Client: The target is a type II toxin-antitoxin system RelE/ParE family toxin.

Target sequence: MKFDFHEEAEKEFFATIEYYEECQIGLGLRFSKEVYATIQRICEYPHAWSQIDPKTRRCLTTRFPYGILYRITENKILIMAVMNLFRKPGYWKNR

Starting minibinder: DFLIKLLNSLIRFLERALERYIREGGGSRRSKRRFRRTVRRIKRVFRIILRLLFEESGVDEEETDRLAEEIAEEYFRRFEERYGFKLE

This is the structural model for those sequences.
């Protein structure tokens, strides 16, 4: 299944890559690889991951405290957020 | 395909940052410093996405690092020349 990023989720992804790379050289790349792998799992098994509201599902990254929030449409997956798990839930609902 | 889309998104962010800098007049030290910082951040992420792209294409780790660095440096060097500024 194909996917796309909501513009704000894309900004979150880029900002988080930068954050981790500033923490340690190479950590941003590791984060990006894990998010990419997580999105691939979502695309392969779109209905396998927990719903967090009626339209939105969440698949967790393995080594980073992040959830990839997405919605399923007829034709594709829309990534709604690259969410730090310590952030207040619900901010993506206005997207 | 996806990684190419991400690279294109970073280029769009760069273009938006440039438009804002030009719209603000571009003359103050604060505005110029903010713009340079933004461009440096975009370049860093751009290089990281390139590394992911090459790694997914089967390029070994050392060659991936070298290629991503070379491409990013050349792209942003041309950007600096085109718009008359330096990242320094």
């Amino acid at each position: 299944m194909k996917f796309d990023f909501h513009e704000e989720a894309e900004k979150e992804f880029f900002a988080t890559i930068e954050y981790y790379e500033e923490c340690q050289i190479g950590l941003g790349l590791r984060f990006s690889k894990e998010v990419y792998a997580t999105i691939q799992r979502i695309c392969e098994y779109p209905h396998a991951w927990s719903q967090i509201d009626p339209k939105t599902r969440r698949c967790l990254t393995t080594r980073f405290p992040y959830g990839i929030l997405y919605r399923i449409t007829e034709n594709k997956i829309l990534i709604m957020a690259v969410m730090n798990l310590f952030r207040k839930p619900g901010y993506w609902k206005n997207r | 395909d996806f990684l190419i889309k991400l690279l294109n998104s970073l280029i769009r962010f760069l273009e938006r940052a440039l438009e804002r800098y030009i719209r603000e007049g571009g003359g103050s030290r604060r505005s110029k410093r903010r713009f340079r910082r933004t461009v440096r951040r975009i370049k860093r992420v751009f290089r990281i996405i390139l590394r992911l792209l090459f790694e997914e294409s089967g390029v070994d780790e050392e060659e991936t690092d070298r290629l991503a660095e070379e491409i990013a440096e050349e792209y942003f060097r041309r950007f600096e020349e085109r718009y008359g500024f330096k990242l320094e």

Consultant: All structures and outcomes here are computed predictions, not measurements.

Client: Does F2S, in the binder's first helix, leave binding intact?

Consultant: Yes, and predicted binding improves. The phenylalanine rests against target F3, F5 and Y36. Serine touches only F3 but hydrogen-bonds to its backbone, which may suit this strand better than a bulky ring. F2S joins the incumbent, our best design so far.

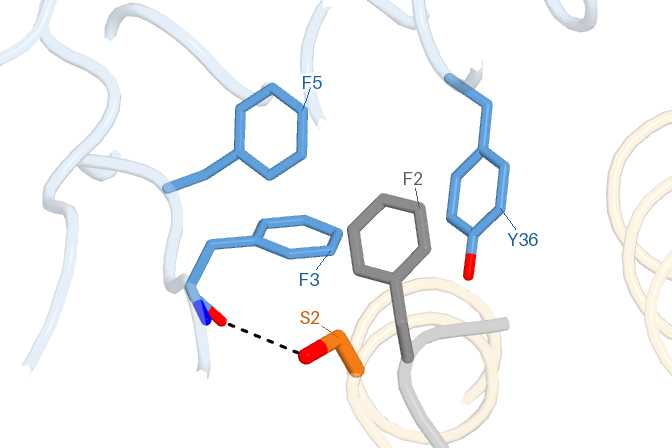
F2S beside target F3, F5 and Y36, with the old side chain gray, the new one orange and target residues blue. Each close-up shows one of several predicted models, with close polar atoms joined by dashes; only those that persist from model to model count as bonds in the text.

Client: How does R44Q, in the second helix, look?

Consultant: Poor; modelled binding deteriorates. Glutamine keeps arginine's contact with target E21 but loses the salt bridge to E22. This acidic patch seems to prefer a positive charge, so R44 stays.

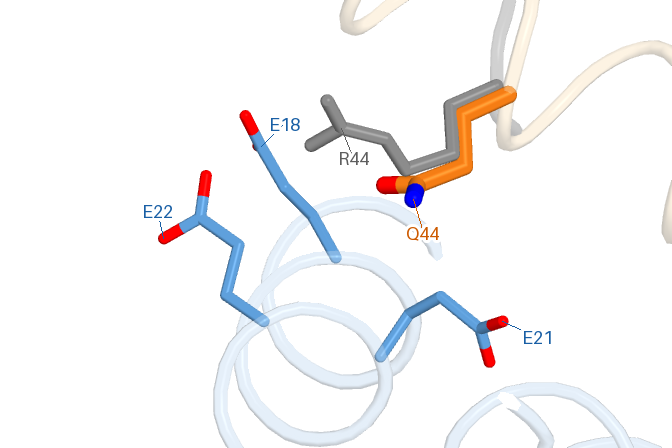
R44Q with target E18, E21 and E22.

Client: Imagine the incumbent with only I48E changed. How would affinity compare?

Consultant: Predicted affinity is far lower, with no reliable binding arrangement. The second helix's I48 nestles among target I17, E21, G28 and L29. Glutamate would put a charge against greasy side chains and beside another acid, a likely reason to keep isoleucine.

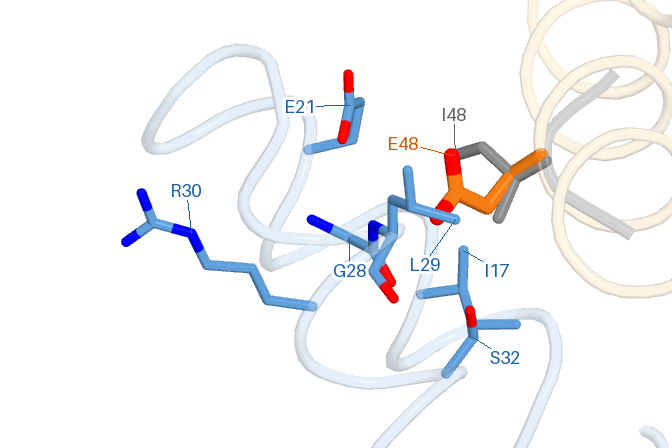
I48E overlaid on the earlier design's pose, with target I17, E21, L29 and neighbors.

Client: After L10G+R51F, one in each helix, how well does it bind?

Consultant: Much less well, the prediction says, and its placement becomes uncertain. Binder L10 normally touches target F14, and R51 lies along target L29. Glycine removes a hydrophobic side chain and can destabilize a helix, but this pair cannot assign blame. Neither is kept.

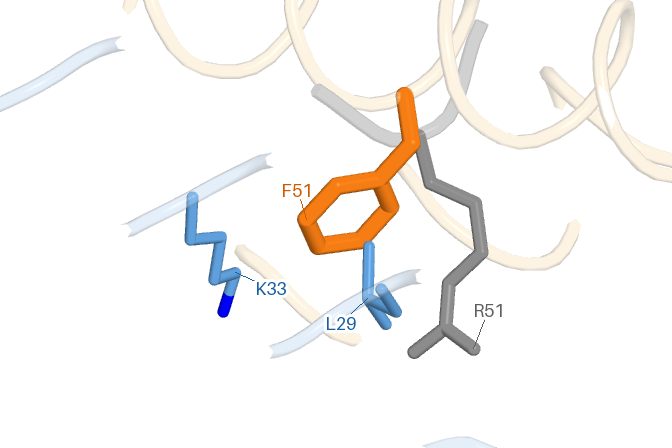
R51F with target L29 and K33.

Client: Does E56V, in the second helix, leave binding intact?

Consultant: Yes, with a large predicted improvement. Both side chains touch target Y36, while binder I48 loses contact with target G28. Valine plausibly gives the aromatic ring a better, nonpolar neighbor. The incumbent now carries F2S+E56V.

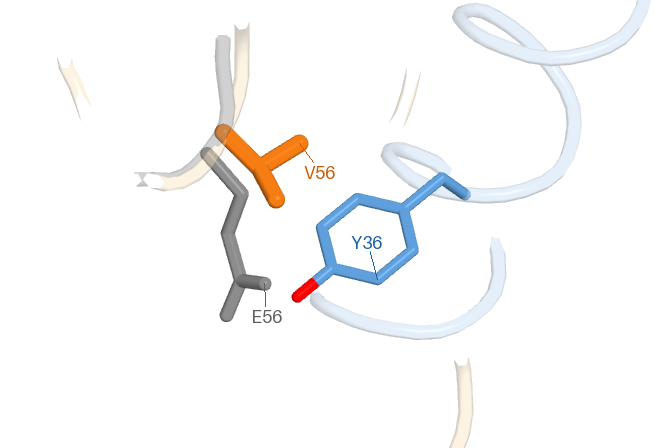
E56V with target Y36.

Client: How does S2E+R41A look?

Consultant: Unremarkable, with predicted binding about unchanged. Glutamate keeps the hydrogen bond to target F3's backbone. In the second helix, alanine gives up R41's salt bridge and only grazes target E18. That bridge appears dispensable, unless the mutations offset each other. The incumbent stands.

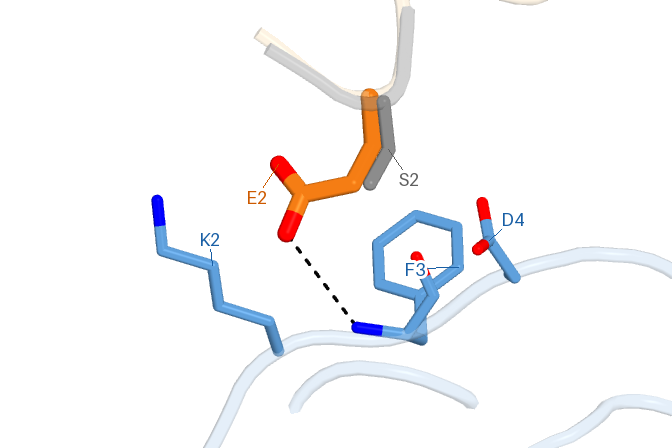
S2E with target K2, F3 and D4.

Client: Suppose only I48V+R51F differs from the incumbent. How would affinity compare?

Consultant: It is predicted to be comparable, so neither is adopted. Valine still reaches target I17, E21 and L29, and phenylalanine keeps L29 while adding K33. R51F is tolerable here, which casts suspicion on L10G in the earlier pair, though the background differs.

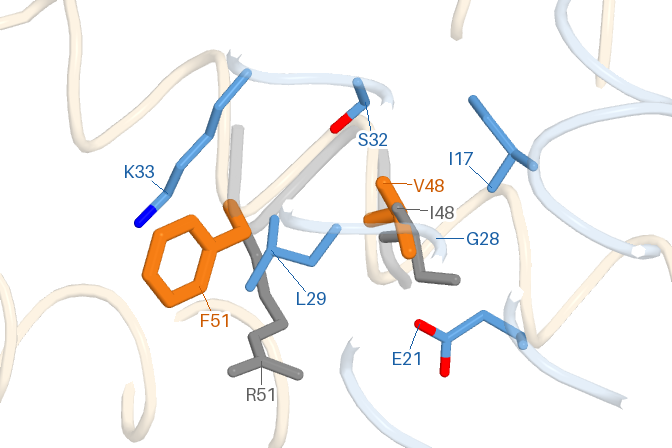
I48V+R51F with target I17, E21, L29, K33 and neighbors.

Client: After K5G+I48L, how well does it bind?

Consultant: Far less well in the model, and we drop both. Binder K5, in the first helix, forms a salt bridge with target D4, despite lying near target K76; glycine merely brushes target E10. Leucine loses target L29, and binder R44 loses E21. The missing bridge, a looser helix or leucine's shape could each contribute.

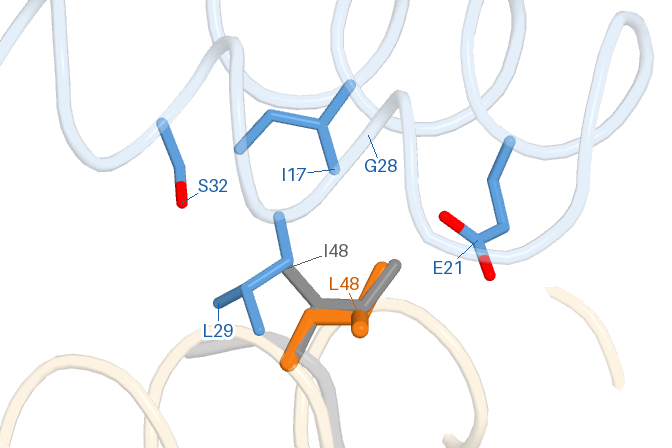
I48L with target I17, E21, L29 and neighbors.

Client: Does R44F leave binding intact?

Consultant: No, it severely impairs predicted binding and is set aside. The ring touches target E18 and E21 but cannot replace the salt bridge to E22. As with glutamine, contact alone seems a poor substitute for complementary charge.

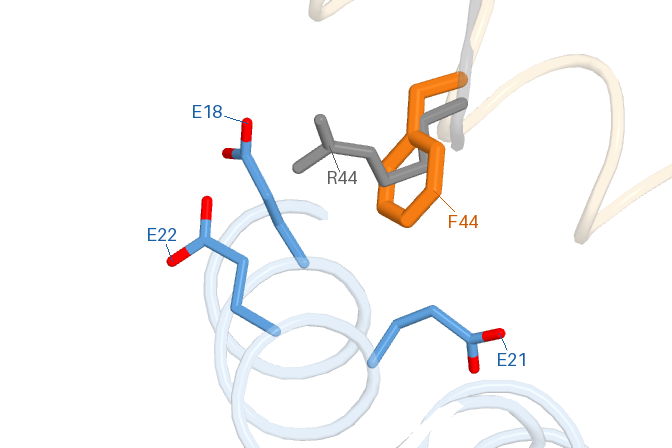
R44F with target E18, E21 and E22.

Client: How does I48F+R51I look?

Consultant: Very poor; computed binding falls sharply, so the incumbent holds. Phenylalanine keeps isoleucine's partners and adds target G28, while I51 still touches L29. Elsewhere, binder R41 loses its bridge to target E18, I49 loses target F14, and E55 loses target K33. The larger ring may displace the helix, but its effect is not isolated.

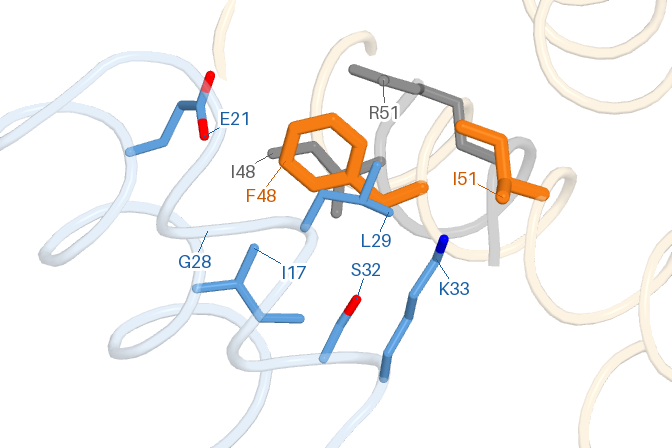
I48F+R51I with target I17, E21, G28, L29 and neighbors.

Client: Picture the incumbent with S2E alone. How would affinity compare?

Consultant: Roughly the same by prediction, and S2 stays. Glutamate touches target F3, this time without the backbone hydrogen bond. That bond therefore seems optional, and the first round's gain may owe more to removing phenylalanine.

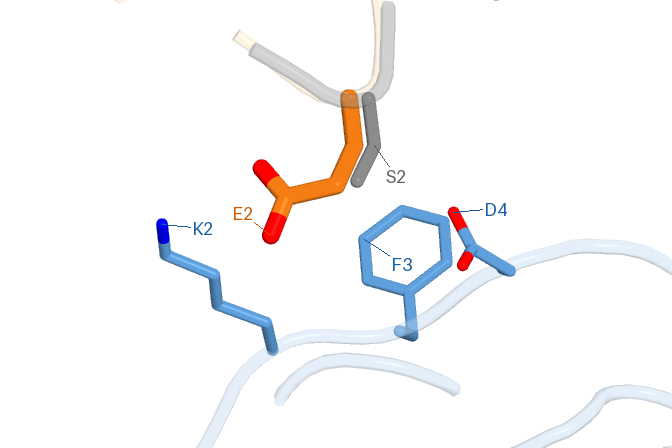
S2E with target K2, F3 and D4.

Client: After F13L, in the binder's first helix, how well does it bind?

Consultant: Probably about as well as before, going by the model. Leucine gives up target K11 but keeps target F14, so a ring appears unnecessary here. The incumbent is unchanged.

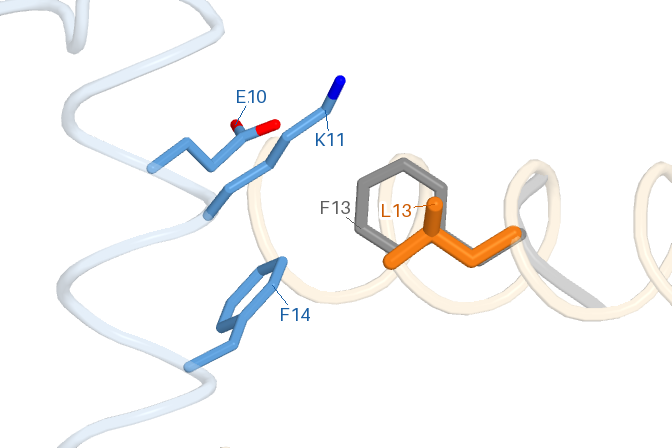
Binder F13L with target E10, K11 and F14.

Client: Does L52K, in the second helix, leave binding intact?

Consultant: No, predicted binding is far worse, and no dependable complex emerges. Leucine fits against target S32, K33 and Y36. Lysine would bring positive charge next to K33 and probably spoil that nonpolar packing. We keep L52.

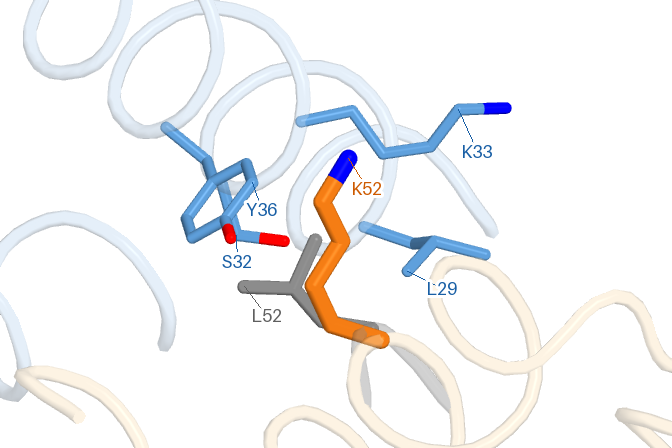
L52K superimposed on the earlier design's pose, with target L29, S32, K33 and Y36.

Client: How does F13W+L52E look?

Consultant: Very poor in prediction, with no trustworthy placement, so both are discarded. Tryptophan enlarges the side chain facing target K11 and F14, while glutamate replaces the leucine beside target Y36. With the lysine result, this suggests position 52 dislikes either charge, although tryptophan could share the blame.

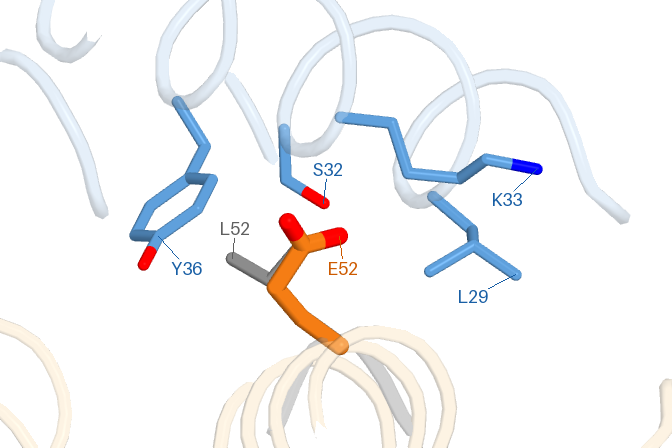
L52E laid onto the earlier design's pose, with target L29, S32, K33 and Y36.

Client: Imagine changing only L6F, in the first helix. How would affinity compare?

Consultant: Expected affinity is lower, so L6 stays. Leucine touches target F5, E10, F13 and F14. Phenylalanine loses F5, and neighboring contacts rearrange, with binder S9 and I49 both leaving target F14. The ring may be too bulky for this aromatic cluster.

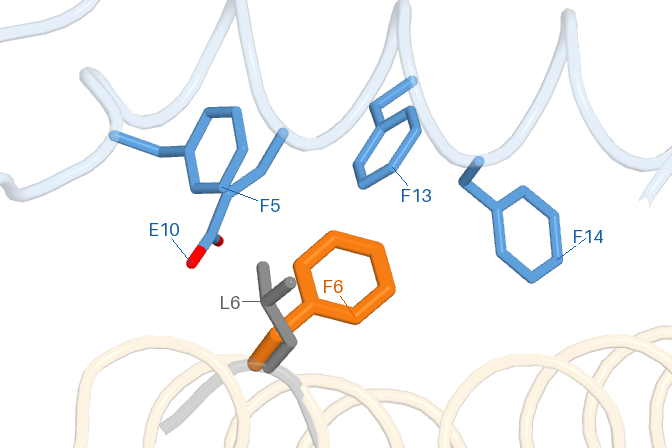
L6F with target F5, E10, F13 and F14.

Client: After L10F, how well does it bind?

Consultant: Less well, as modelled, so we retain leucine. Both residues touch target F14, but binder F13 loses target K11 and binder R44 loses target E21. Extra bulk may nudge the helices out of position.

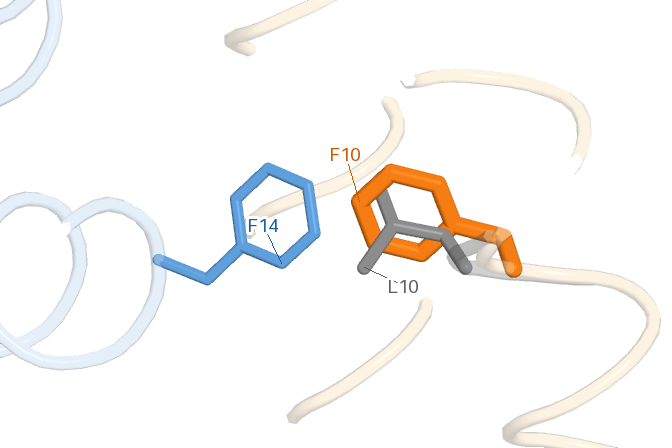
L10F with target F14.

Client: Does R44S+V56D leave binding intact?

Consultant: No, predicted binding suffers greatly, and neither is kept. Serine loses the bridge to target E22 and scarcely reaches E21. Aspartate keeps contact with target Y36 and even hydrogen-bonds to it, yet returns an acid to a position where removing one helps. Either mutation could be costly.

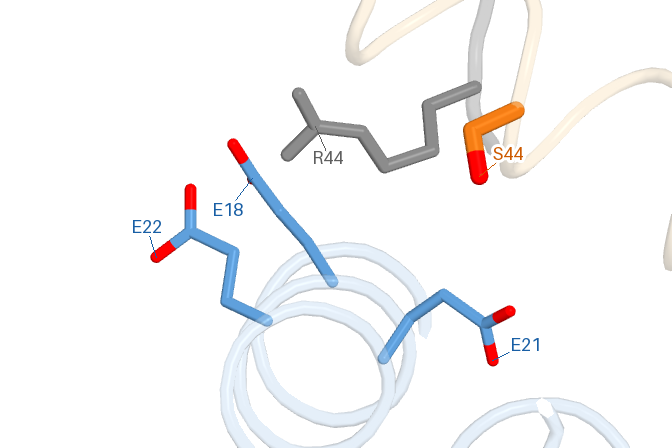
R44S with target E18, E21 and E22.

Client: How does V56I look?

Consultant: Neutral, with modelled binding essentially unchanged. Isoleucine meets target Y36 just as valine does. Nonpolar character seems to matter more than this small size difference, and V56 remains.

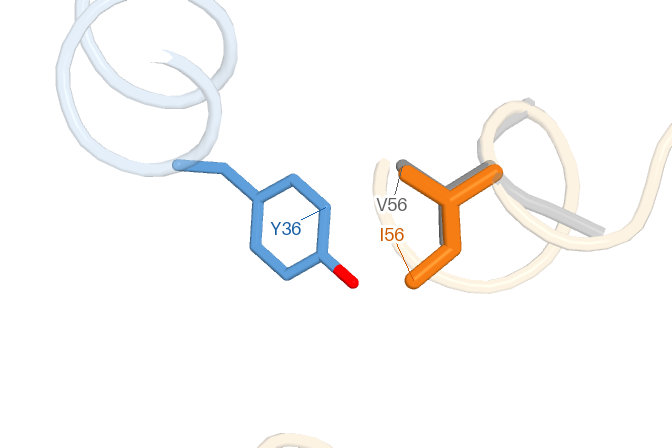
V56I with target Y36.

Client: Suppose the incumbent takes F13Y+F85Y. How would affinity compare?

Consultant: Predicted affinity is higher, and both are carried forward. Binder Y13 keeps target K11 and F14 and adds a hydrogen bond to target E10. Binder I49 gains target F13, while S9 loses target F14. Position 85, in a binder loop, has no consistent target contact before or after. The new hydrogen bond is a plausible explanation, but neither mutation appears alone.

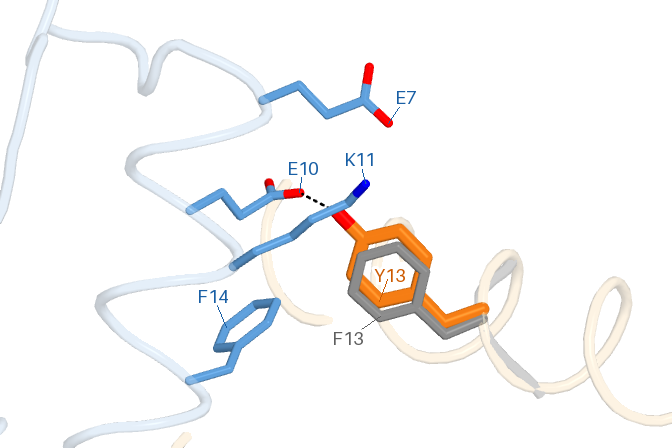
Binder F13Y with target E7, E10, K11 and F14.

Client: Which design is best overall?

Consultant: The one with F2S+F13Y+E56V+F85Y. It is predicted to bind far better than the start, with a confidently modelled interface.

Its sequence is: DSLIKLLNSLIRYLERALERYIREGGGSRRSKRRFRRTVRRIKRVFRIILRLLFEVSGVDEEETDRLAEEIAEEYFRRFEERYGYKLE

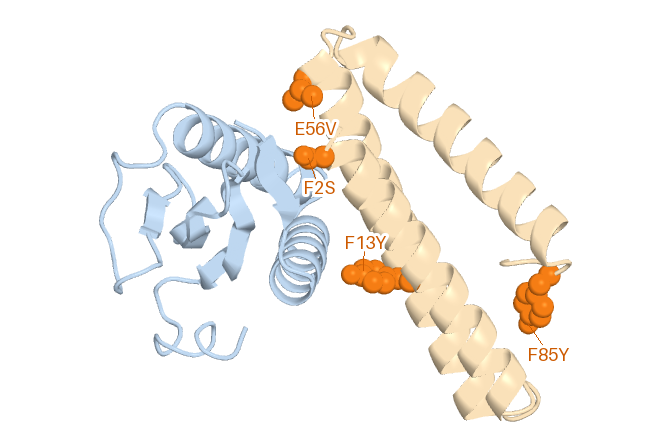
The whole final complex, with the target pale blue, the binder pale orange and side chains that differ from the start as orange spheres.

Client: What does this target want from a binder?

Consultant: The predictions favor two helices presenting a well-fitted nonpolar face. Binder L6 and L10 meet the aromatic patch around target F14, joined by V45 and I49, and leucine beats phenylalanine at both 6 and 10. Binder position 48 suits isoleucine against target I17 and L29, with valine tolerated alongside R51F. Near target Y36, the preference is leucine at 52 and valine or isoleucine at 56.

Around that core, the predictions favor binder R44 facing target E22, and serine or glutamate over phenylalanine at binder position 2. Binder position 13 accepts leucine or phenylalanine, and possibly benefits from tyrosine reaching target E10. The best design also pairs binder K5, R16 and E55 with target D4, E7 and K33 respectively, though their individual value is unknown.

The changes to avoid are acids at binder positions 48 and 56, charge at 52, and loss of the positive charge at 44. Glycine in the first helix and leucine or phenylalanine at 48 also warrant caution, though that evidence comes only from paired mutations.